The starting design is an 85-residue helical minibinder that rests its third and fifth helices against a largely helical face of a betaproteobacterial peroxiredoxin family protein.

Target sequence: MNDRLNNDQLLQDLVNRVEALEREAPKNQLALGVMSGDFEHTVAAFMVALGATTFDMEVEMFFMFSAVAALRDPNKVKKDQLDSTLGMEPPMIKFDLKKHGAMSLEELIEAAGETGVRITVCSLSMDLMGIKREELIDYPHLNFAGVAALVDMSTQSKQCWFM

Starting binder: ESLYERLKKDPEFQAVLDYLKEVRKEGGRMDFFIAIGAAGIFFPKDIKDFFEFLKSFDFNPEERRELRRFEKNLEKLRRRFFKKN

Predicted structure:
Amino acid sequence: MNDRLNNDQLLQDLVNRVEALEREAPKNQLALGVMSGDFEHTVAAFMVALGATTFDMEVEMFFMFSAVAALRDPNKVKKDQLDSTLGMEPPMIKFDLKKHGAMSLEELIEAAGETGVRITVCSLSMDLMGIKREELIDYPHLNFAGVAALVDMSTQSKQCWFM
Amino acid sequence: ESLYERLKKDPEFQAVLDYLKEVRKEGGRMDFFIAIGAAGIFFPKDIKDFFEFLKSFDFNPEERRELRRFEKNLEKLRRRFFKKN
């Protein structure tokens, strides 16, 4: 009788420990810190994000520093404010995405929204750059947070990349 | 000349293939899979040549299952956005 009760308690303790370890395990997720706002890095970041989703990973992107400007909607920003807008329109570089059959940046962002890629924008970076929330693209999974959110997503994710 | 043979002559395609070979050699499995996914988003509209290239890697059965899911997901994604035009 005591041996059966001890075995039942041991089994429950093992189940509880396994469940706790499963909760502590990193998510099948990529945390992607984006710090450069130029066109090429922004395109690469969304390609990496979408690539991860094709392997059934969740993706959290965290935009900070000048990368925040890459999320501005050019149709929402006055012309005289665009001089601080980073390379959403490519300069005279030879990487024409449509020429090679690739998705445009706009298509990449739309696909990211449809596949559930989450975007968090650094509130401090918004303030420091003078960028208002109403200037940003419409995105279905857009959130605002401080750097603590980046730390949290990096510790909860199987992968953490910075671009 | 097949589309694959023409793409093999494309310097951008060759650069991505060389990158994937290096990541396979030096990186972990997750790094390699994310790199494959990104390359699949980047590449031209005939993704079947990309899938054929992937067969040149030695994959164990678990990796082959992951890649079949990837191929299905990528084709689904590209059908949605490829057809918008």

On the binder's third helix, Ile34 lies against target Met57, Gln159 and Trp161, and Ile41 against target Met47 and Leu50. Binder Phe33, Ile36, Leu67 and Phe70 gather around target Phe55. From the fifth helix, binder Arg69 and Arg80 form salt bridges with target Asp56 and Glu114, respectively. All structures here are modelled, and each effect on binding is a computed judgement of the interface rather than a measurement. Every substitution is in the binder, and each variant is built on and compared with the best design so far.

The first variant, p.Met30Glu + p.Phe42Arg + p.Arg80Lys, is expected to enhance affinity. Glu30 gives up methionine's contact with target Met57 but forms a salt bridge with target Lys158. Arg42 still lies against target Met47, and Lys80 keeps the bridge to target Glu114. Elsewhere, binder Asp10 pairs with target Lys99, binder Asp31 hydrogen-bonds to target Trp161, and binder Phe43 meets target His100. Better charge pairing may contribute, though no substitution is isolated. All three carry forward.

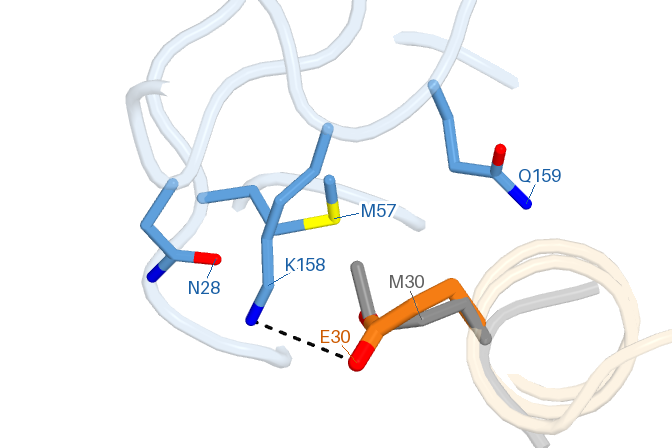
Binder p.Met30Glu near target Met57, Lys158 and Gln159, with the old side chain gray, the new one orange and target residues blue. Here and below, any dashes link polar atoms that lie close in one sampled model; the discussion ignores those that don't recur across predictions.

With p.Glu12Met + p.Lys80Ala + p.Asn85Pro, predicted binding is greatly reduced. Alanine is short and uncharged, so the salt bridge to target Glu114 disappears, and neither Met12 nor Pro85 holds a lasting contact. Binder Asp10, Phe43 and Pro44 also lose interactions along the target's Lys99–Gly101 stretch. The missing positive charge is a plausible cause, but not the only candidate.

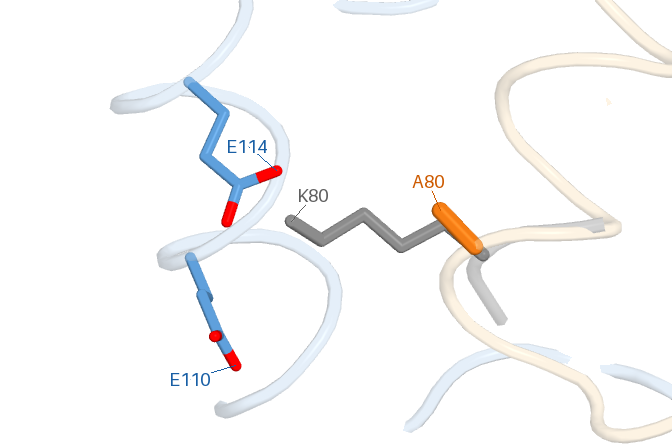
Binder p.Lys80Ala beside target Glu110 and Glu114.

The pair p.Asp31Leu + p.Phe33Leu leaves predicted binding essentially unchanged and is not kept. Leu31 still touches target Trp161 but cannot make aspartate's hydrogen bonds to it and to target Gln159. Leu33 takes over the contact with target Phe55, so an aromatic ring seems optional there. Binder Glu30 also loses its bridge to target Lys158, which suggests that these polar links are individually modest.

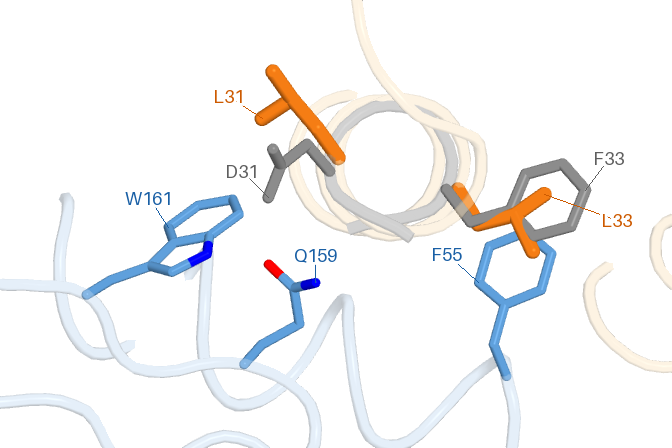
Binder p.Asp31Leu and p.Phe33Leu with target Phe55, Gln159 and Trp161.

For p.Ala35Glu + p.Lys45His, the predicted effect is strongly negative. Glu35 makes fuller contact with target Trp161 than alanine does, but brings a charge up to an aromatic ring. In the binder's loop, Lys45 lies along target His100 and Gly101, with a backbone-to-backbone hydrogen bond to His100. His45 still bonds to that backbone but leaves Gly101, and binder Asp10, Phe43 and Pro44 lose contacts nearby. A disturbed fit between the loops may be part of the cost.

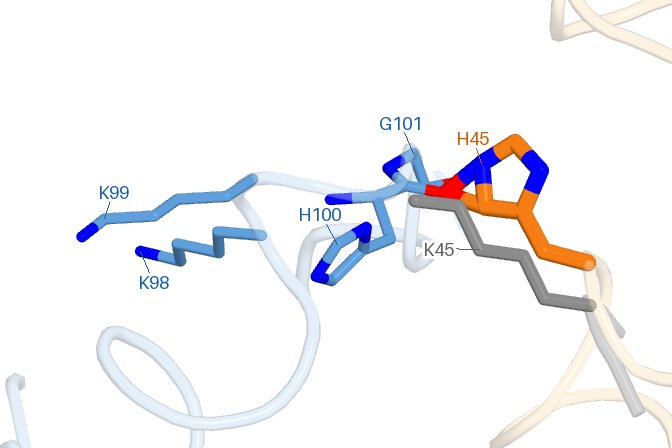
Binder p.Lys45His next to target Lys98, Lys99, His100 and Gly101.

Next, p.Arg42Tyr + p.Phe81Trp performs about the same in silico. Tyr42 adds target Phe95 to the existing contact with target Met47, and the larger Trp81 spreads from target Met103 onto Glu107, Glu110 and Ala111. Both sites appear to have room for a big ring, yet the extra contact brings no net predicted gain, and neither substitution is retained.

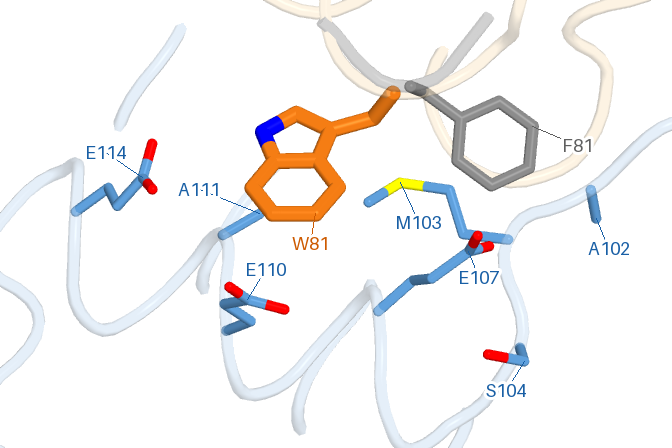
Binder p.Phe81Trp among target Met103, Glu107, Glu110, Ala111 and Glu114.

The variant p.Gly37Asp + p.Glu66Trp is expected to hurt badly. The model cannot place it reliably, so only the old contacts offer clues. Binder Gly37 sits just off target Gly51, Thr54 and Phe55, where having no side chain probably lets the helices approach closely. Aspartate would push both bulk and charge into that gap. A bulky Trp66, replacing a glutamate that grazes target Phe55, could also interfere.

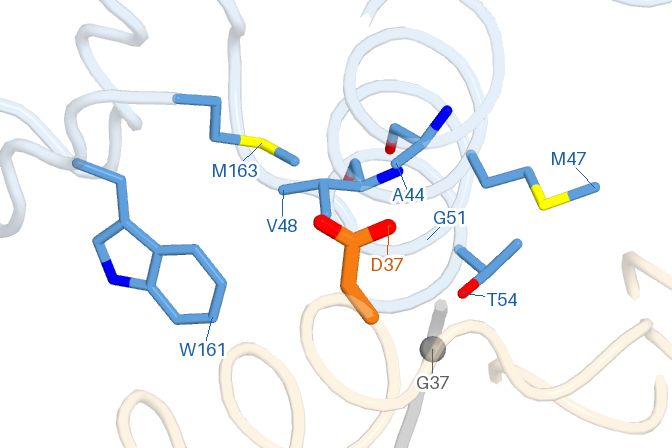
Binder p.Gly37Asp, overlaid on the earlier design's pose, facing target Met47, Val48, Gly51 and Thr54.

Predicted binding holds steady with p.Arg42Leu + p.Pro44Gly + p.Lys72Arg, and the set is dropped. Leu42 reaches target Met47 and Phe95, as tyrosine does. Gly44 trades proline's contacts with target Gly101 and Ala102 for a backbone hydrogen bond to target His100, perhaps an even exchange. Binder position 72 stays clear of the target with either basic residue.

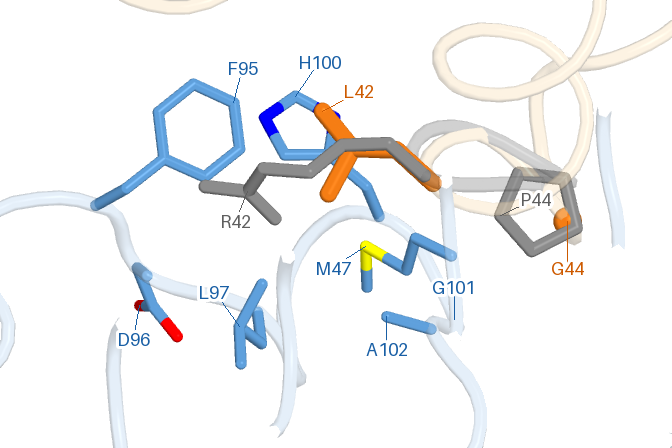
Binder p.Arg42Leu and p.Pro44Gly near target Met47, Phe95, His100, Gly101 and Ala102.

The combination p.Lys45Pro + p.Asn73Lys underperforms in silico by a wide margin. Proline has no backbone NH and restricts the loop's shape, and Pro45 loses the hydrogen bond to target His100 while only brushing target Gly101. Asn73 hydrogen-bonds to target Asp56 and the backbone of target Thr54, whereas Lys73 forms a salt bridge with Asp56 and bonds to the backbone of target Thr53. Binder Asp10 and Asp46 lose polar contacts too. This second setback involving Lys45 casts suspicion on the loop, although Lys73 may share the blame.

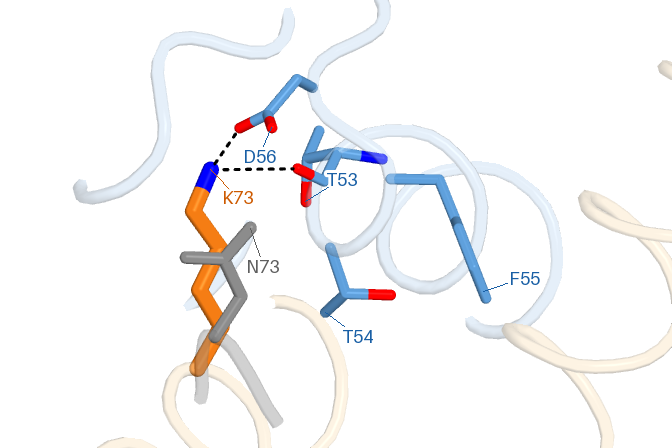
Binder p.Asn73Lys against target Thr53, Thr54, Phe55 and Asp56.

With p.Asp46Leu + p.Lys83Arg, the predicted effect is positive, and both substitutions join the best design so far. Leu46 surrenders aspartate's hydrogen bond to target His100 and only skims that residue, while binder Glu12 settles against it. Position 83 has no persistent target contact before or after. The contacts do not readily explain the gain.

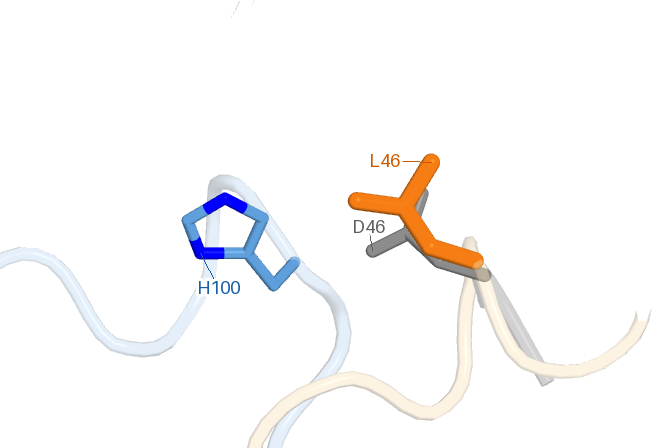
Binder p.Asp46Leu beside target His100.

The substitutions p.Ile36Val + p.Phe81Tyr are expected to reduce affinity. Val36 still meets target Phe55, though with a smaller side chain. Tyr81 keeps phenylalanine's contacts, adds target Glu107 and hydrogen-bonds to target Glu114, while binder Glu12 slips off target His100. Size alone is an unlikely problem at 81, given the result with tryptophan. The cost could lie in thinner cover for target Phe55 or in stripping water from the new hydroxyl.

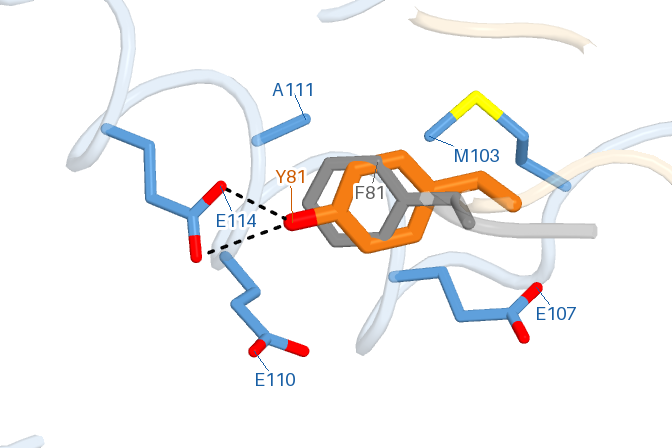
Binder p.Phe81Tyr with target Met103, Glu107, Glu110, Ala111 and Glu114.

Predicted binding falls sharply for p.Asp10Asn + p.Pro44Leu + p.Arg69Gln, which yields no dependable model of the complex. In the best design so far, binder Asp10 hydrogen-bonds to target His100, binder Pro44 fits along target His100–Ala102, and binder Arg69 pairs with target Asp56. The variant neutralizes both charges and enlarges the loop residue. Since glycine is tolerated at 44, any harm there would more likely come from leucine's bulk than from losing proline.

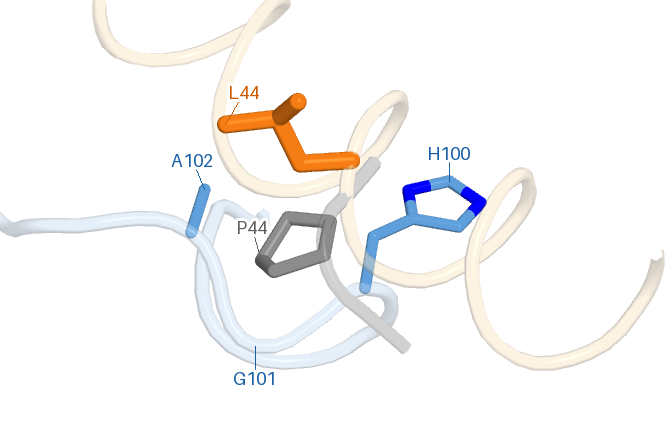
Binder p.Pro44Leu, superimposed on the earlier design's pose, by target His100, Gly101 and Ala102.

With p.Leu46Met + p.Leu67Phe, predicted affinity stays about level, so neither is adopted. Met46 is as marginal to target His100 as leucine is, and Phe67 preserves the contact with target Phe55. Either an aliphatic or an aromatic side chain seems to serve on this side of the ring.

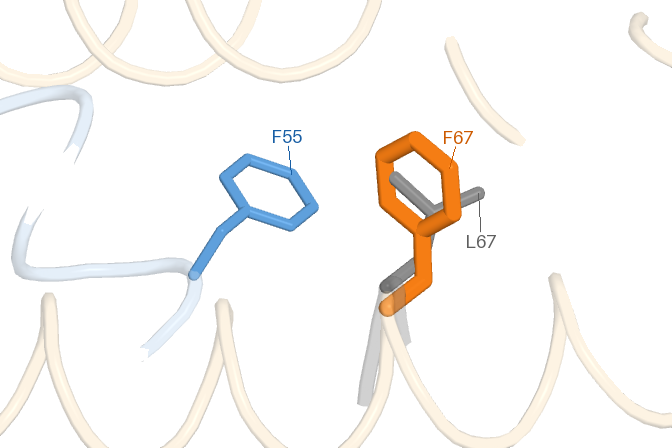
Binder p.Leu67Phe next to target Phe55.

The variant p.Asp31Glu + p.Glu66Asp outperforms in silico and becomes the best design so far. Both charges are preserved, with one side chain lengthened by a methylene and the other shortened. Binder position 31 still rests against target Trp161, and binder position 66 against target Phe55. A subtly better fit is possible, but the unchanged partners leave the improvement unexplained.

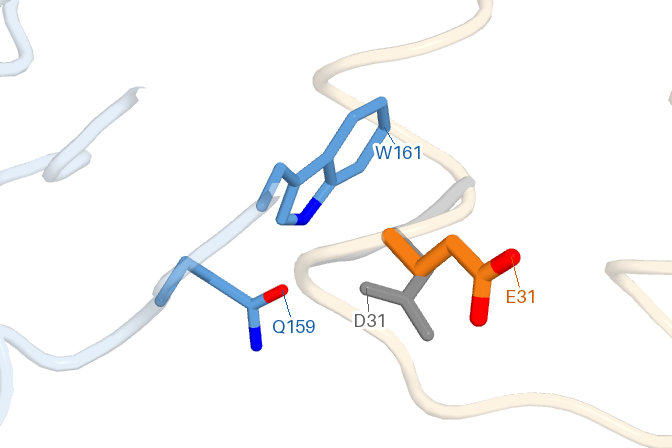
Binder p.Asp31Glu near target Gln159 and Trp161.

For p.Glu12His + p.Ile34Thr + p.Leu77Ala, the expected loss of affinity is large, and the binder's placement becomes uncertain. Binder Ile34 normally nestles among target Leu30, Ala52, Met57, Gln159 and Trp161, a mostly nonpolar pocket that a smaller, polar threonine would fill poorly. It is the leading suspect, since binder Glu12 and Leu77 touch the target only lightly. Shrinking Leu77 could, however, weaken the binder's own packing.

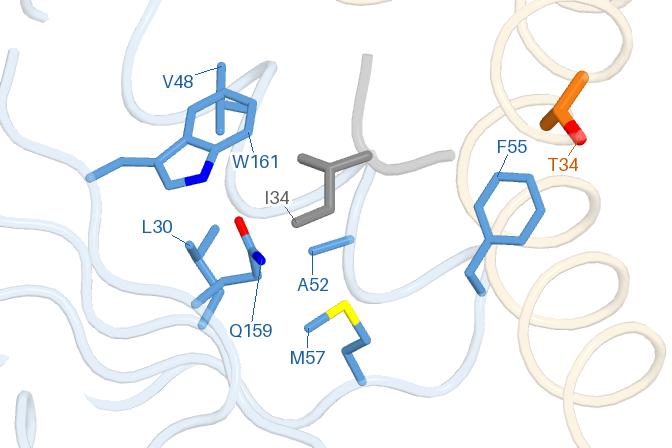
Binder p.Ile34Thr, laid over the earlier design's pose, amid target Leu30, Ala52, Met57, Gln159 and Trp161.

The set p.Phe33Leu + p.Asp66Glu + p.Lys80Arg makes no appreciable difference to predicted binding and is not carried forward. Leu33 and Glu66 both stay against target Phe55, and Arg80 maintains the salt bridge to target Glu114. Restoring the starting residues at 66 and 80 has no evident cost here, hinting that charge matters more than exact length at these sites.

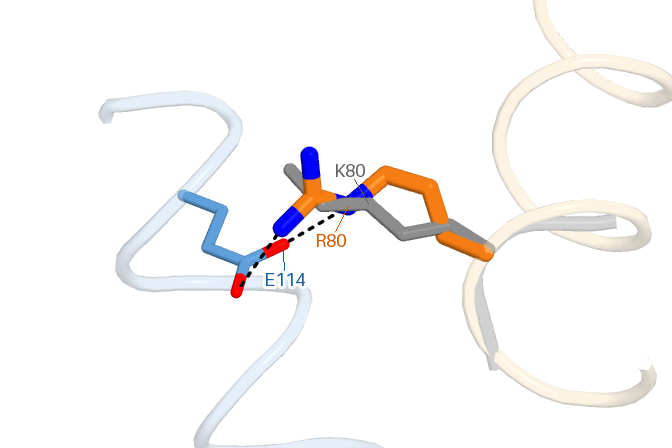
Binder p.Lys80Arg with target Glu114.

The predicted effect of p.Asp10Gln + p.Ile41His + p.Arg69Lys is severely negative, with no trustworthy arrangement of the complex. His41 brings a polar ring to the greasy patch that isoleucine covers, formed by target Met47, Leu50 and Met103. Gln10 removes the charge beside target His100, and Lys69 keeps its charge but changes the group offered to target Asp56. The mismatch at 41 is a reasonable explanation, though both variants altering binder Asp10 and Arg69 fare very poorly.

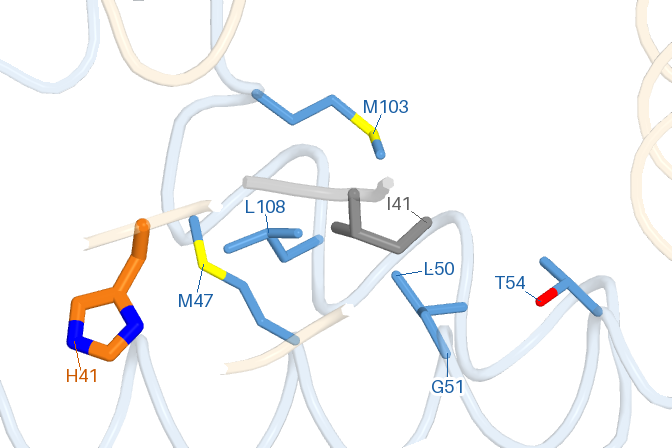
Binder p.Ile41His, placed on the earlier design's pose, facing target Met47, Leu50, Thr54 and Met103.

The best design overall carries p.Met30Glu + p.Asp31Glu + p.Phe42Arg + p.Asp46Leu + p.Glu66Asp + p.Arg80Lys + p.Lys83Arg. Its interface is confidently modelled, and its predicted binding is much better than the starting design's.

Final binder: ESLYERLKKDPEFQAVLDYLKEVRKEGGREEFFIAIGAAGIRFPKLIKDFFEFLKSFDFNPEERRDLRRFEKNLEKLRRKFFRKN

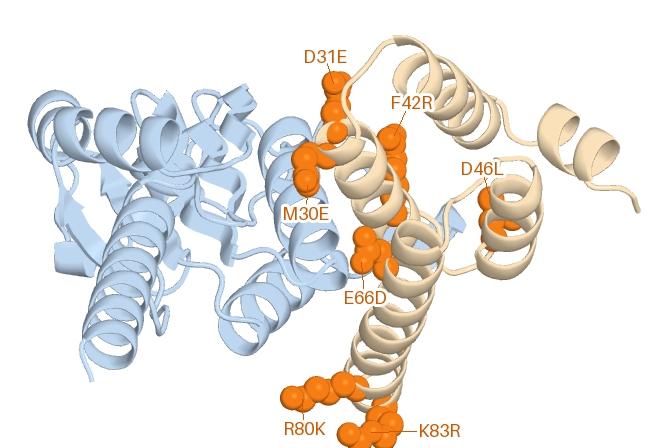
The whole final complex, with the target pale blue, the binder pale orange and side chains that differ from the start as orange spheres.

For this target, the predictions favor a hydrophobic center with polar support, although grouped substitutions make each preference an inference. Keep binder Ile34 in the pocket by target Met57 and Trp161, and binder Ile41 over target Met47, Leu50 and Met103. Surround target Phe55 with nonpolar side chains, using leucine or phenylalanine at binder positions 33 and 67 alongside Ile36 and Phe70. Binder Phe81 suits the surface around target Met103 and Ala111.

At the edges, the models favor binder Arg69 and Asn73 facing target Asp56, lysine or arginine at binder position 80 facing target Glu114, and binder Asp10 and Lys45 at the target's His100 loop. Binder position 42 is permissive, and the best design has glutamates at 30 and 31. The predictions argue against polar replacements for Ile34 or Ile41, acidic side chains at the binder's small Ala35 and Gly37, bulk at 44, histidine or proline at 45, and neutral residues at 10, 69 or 80.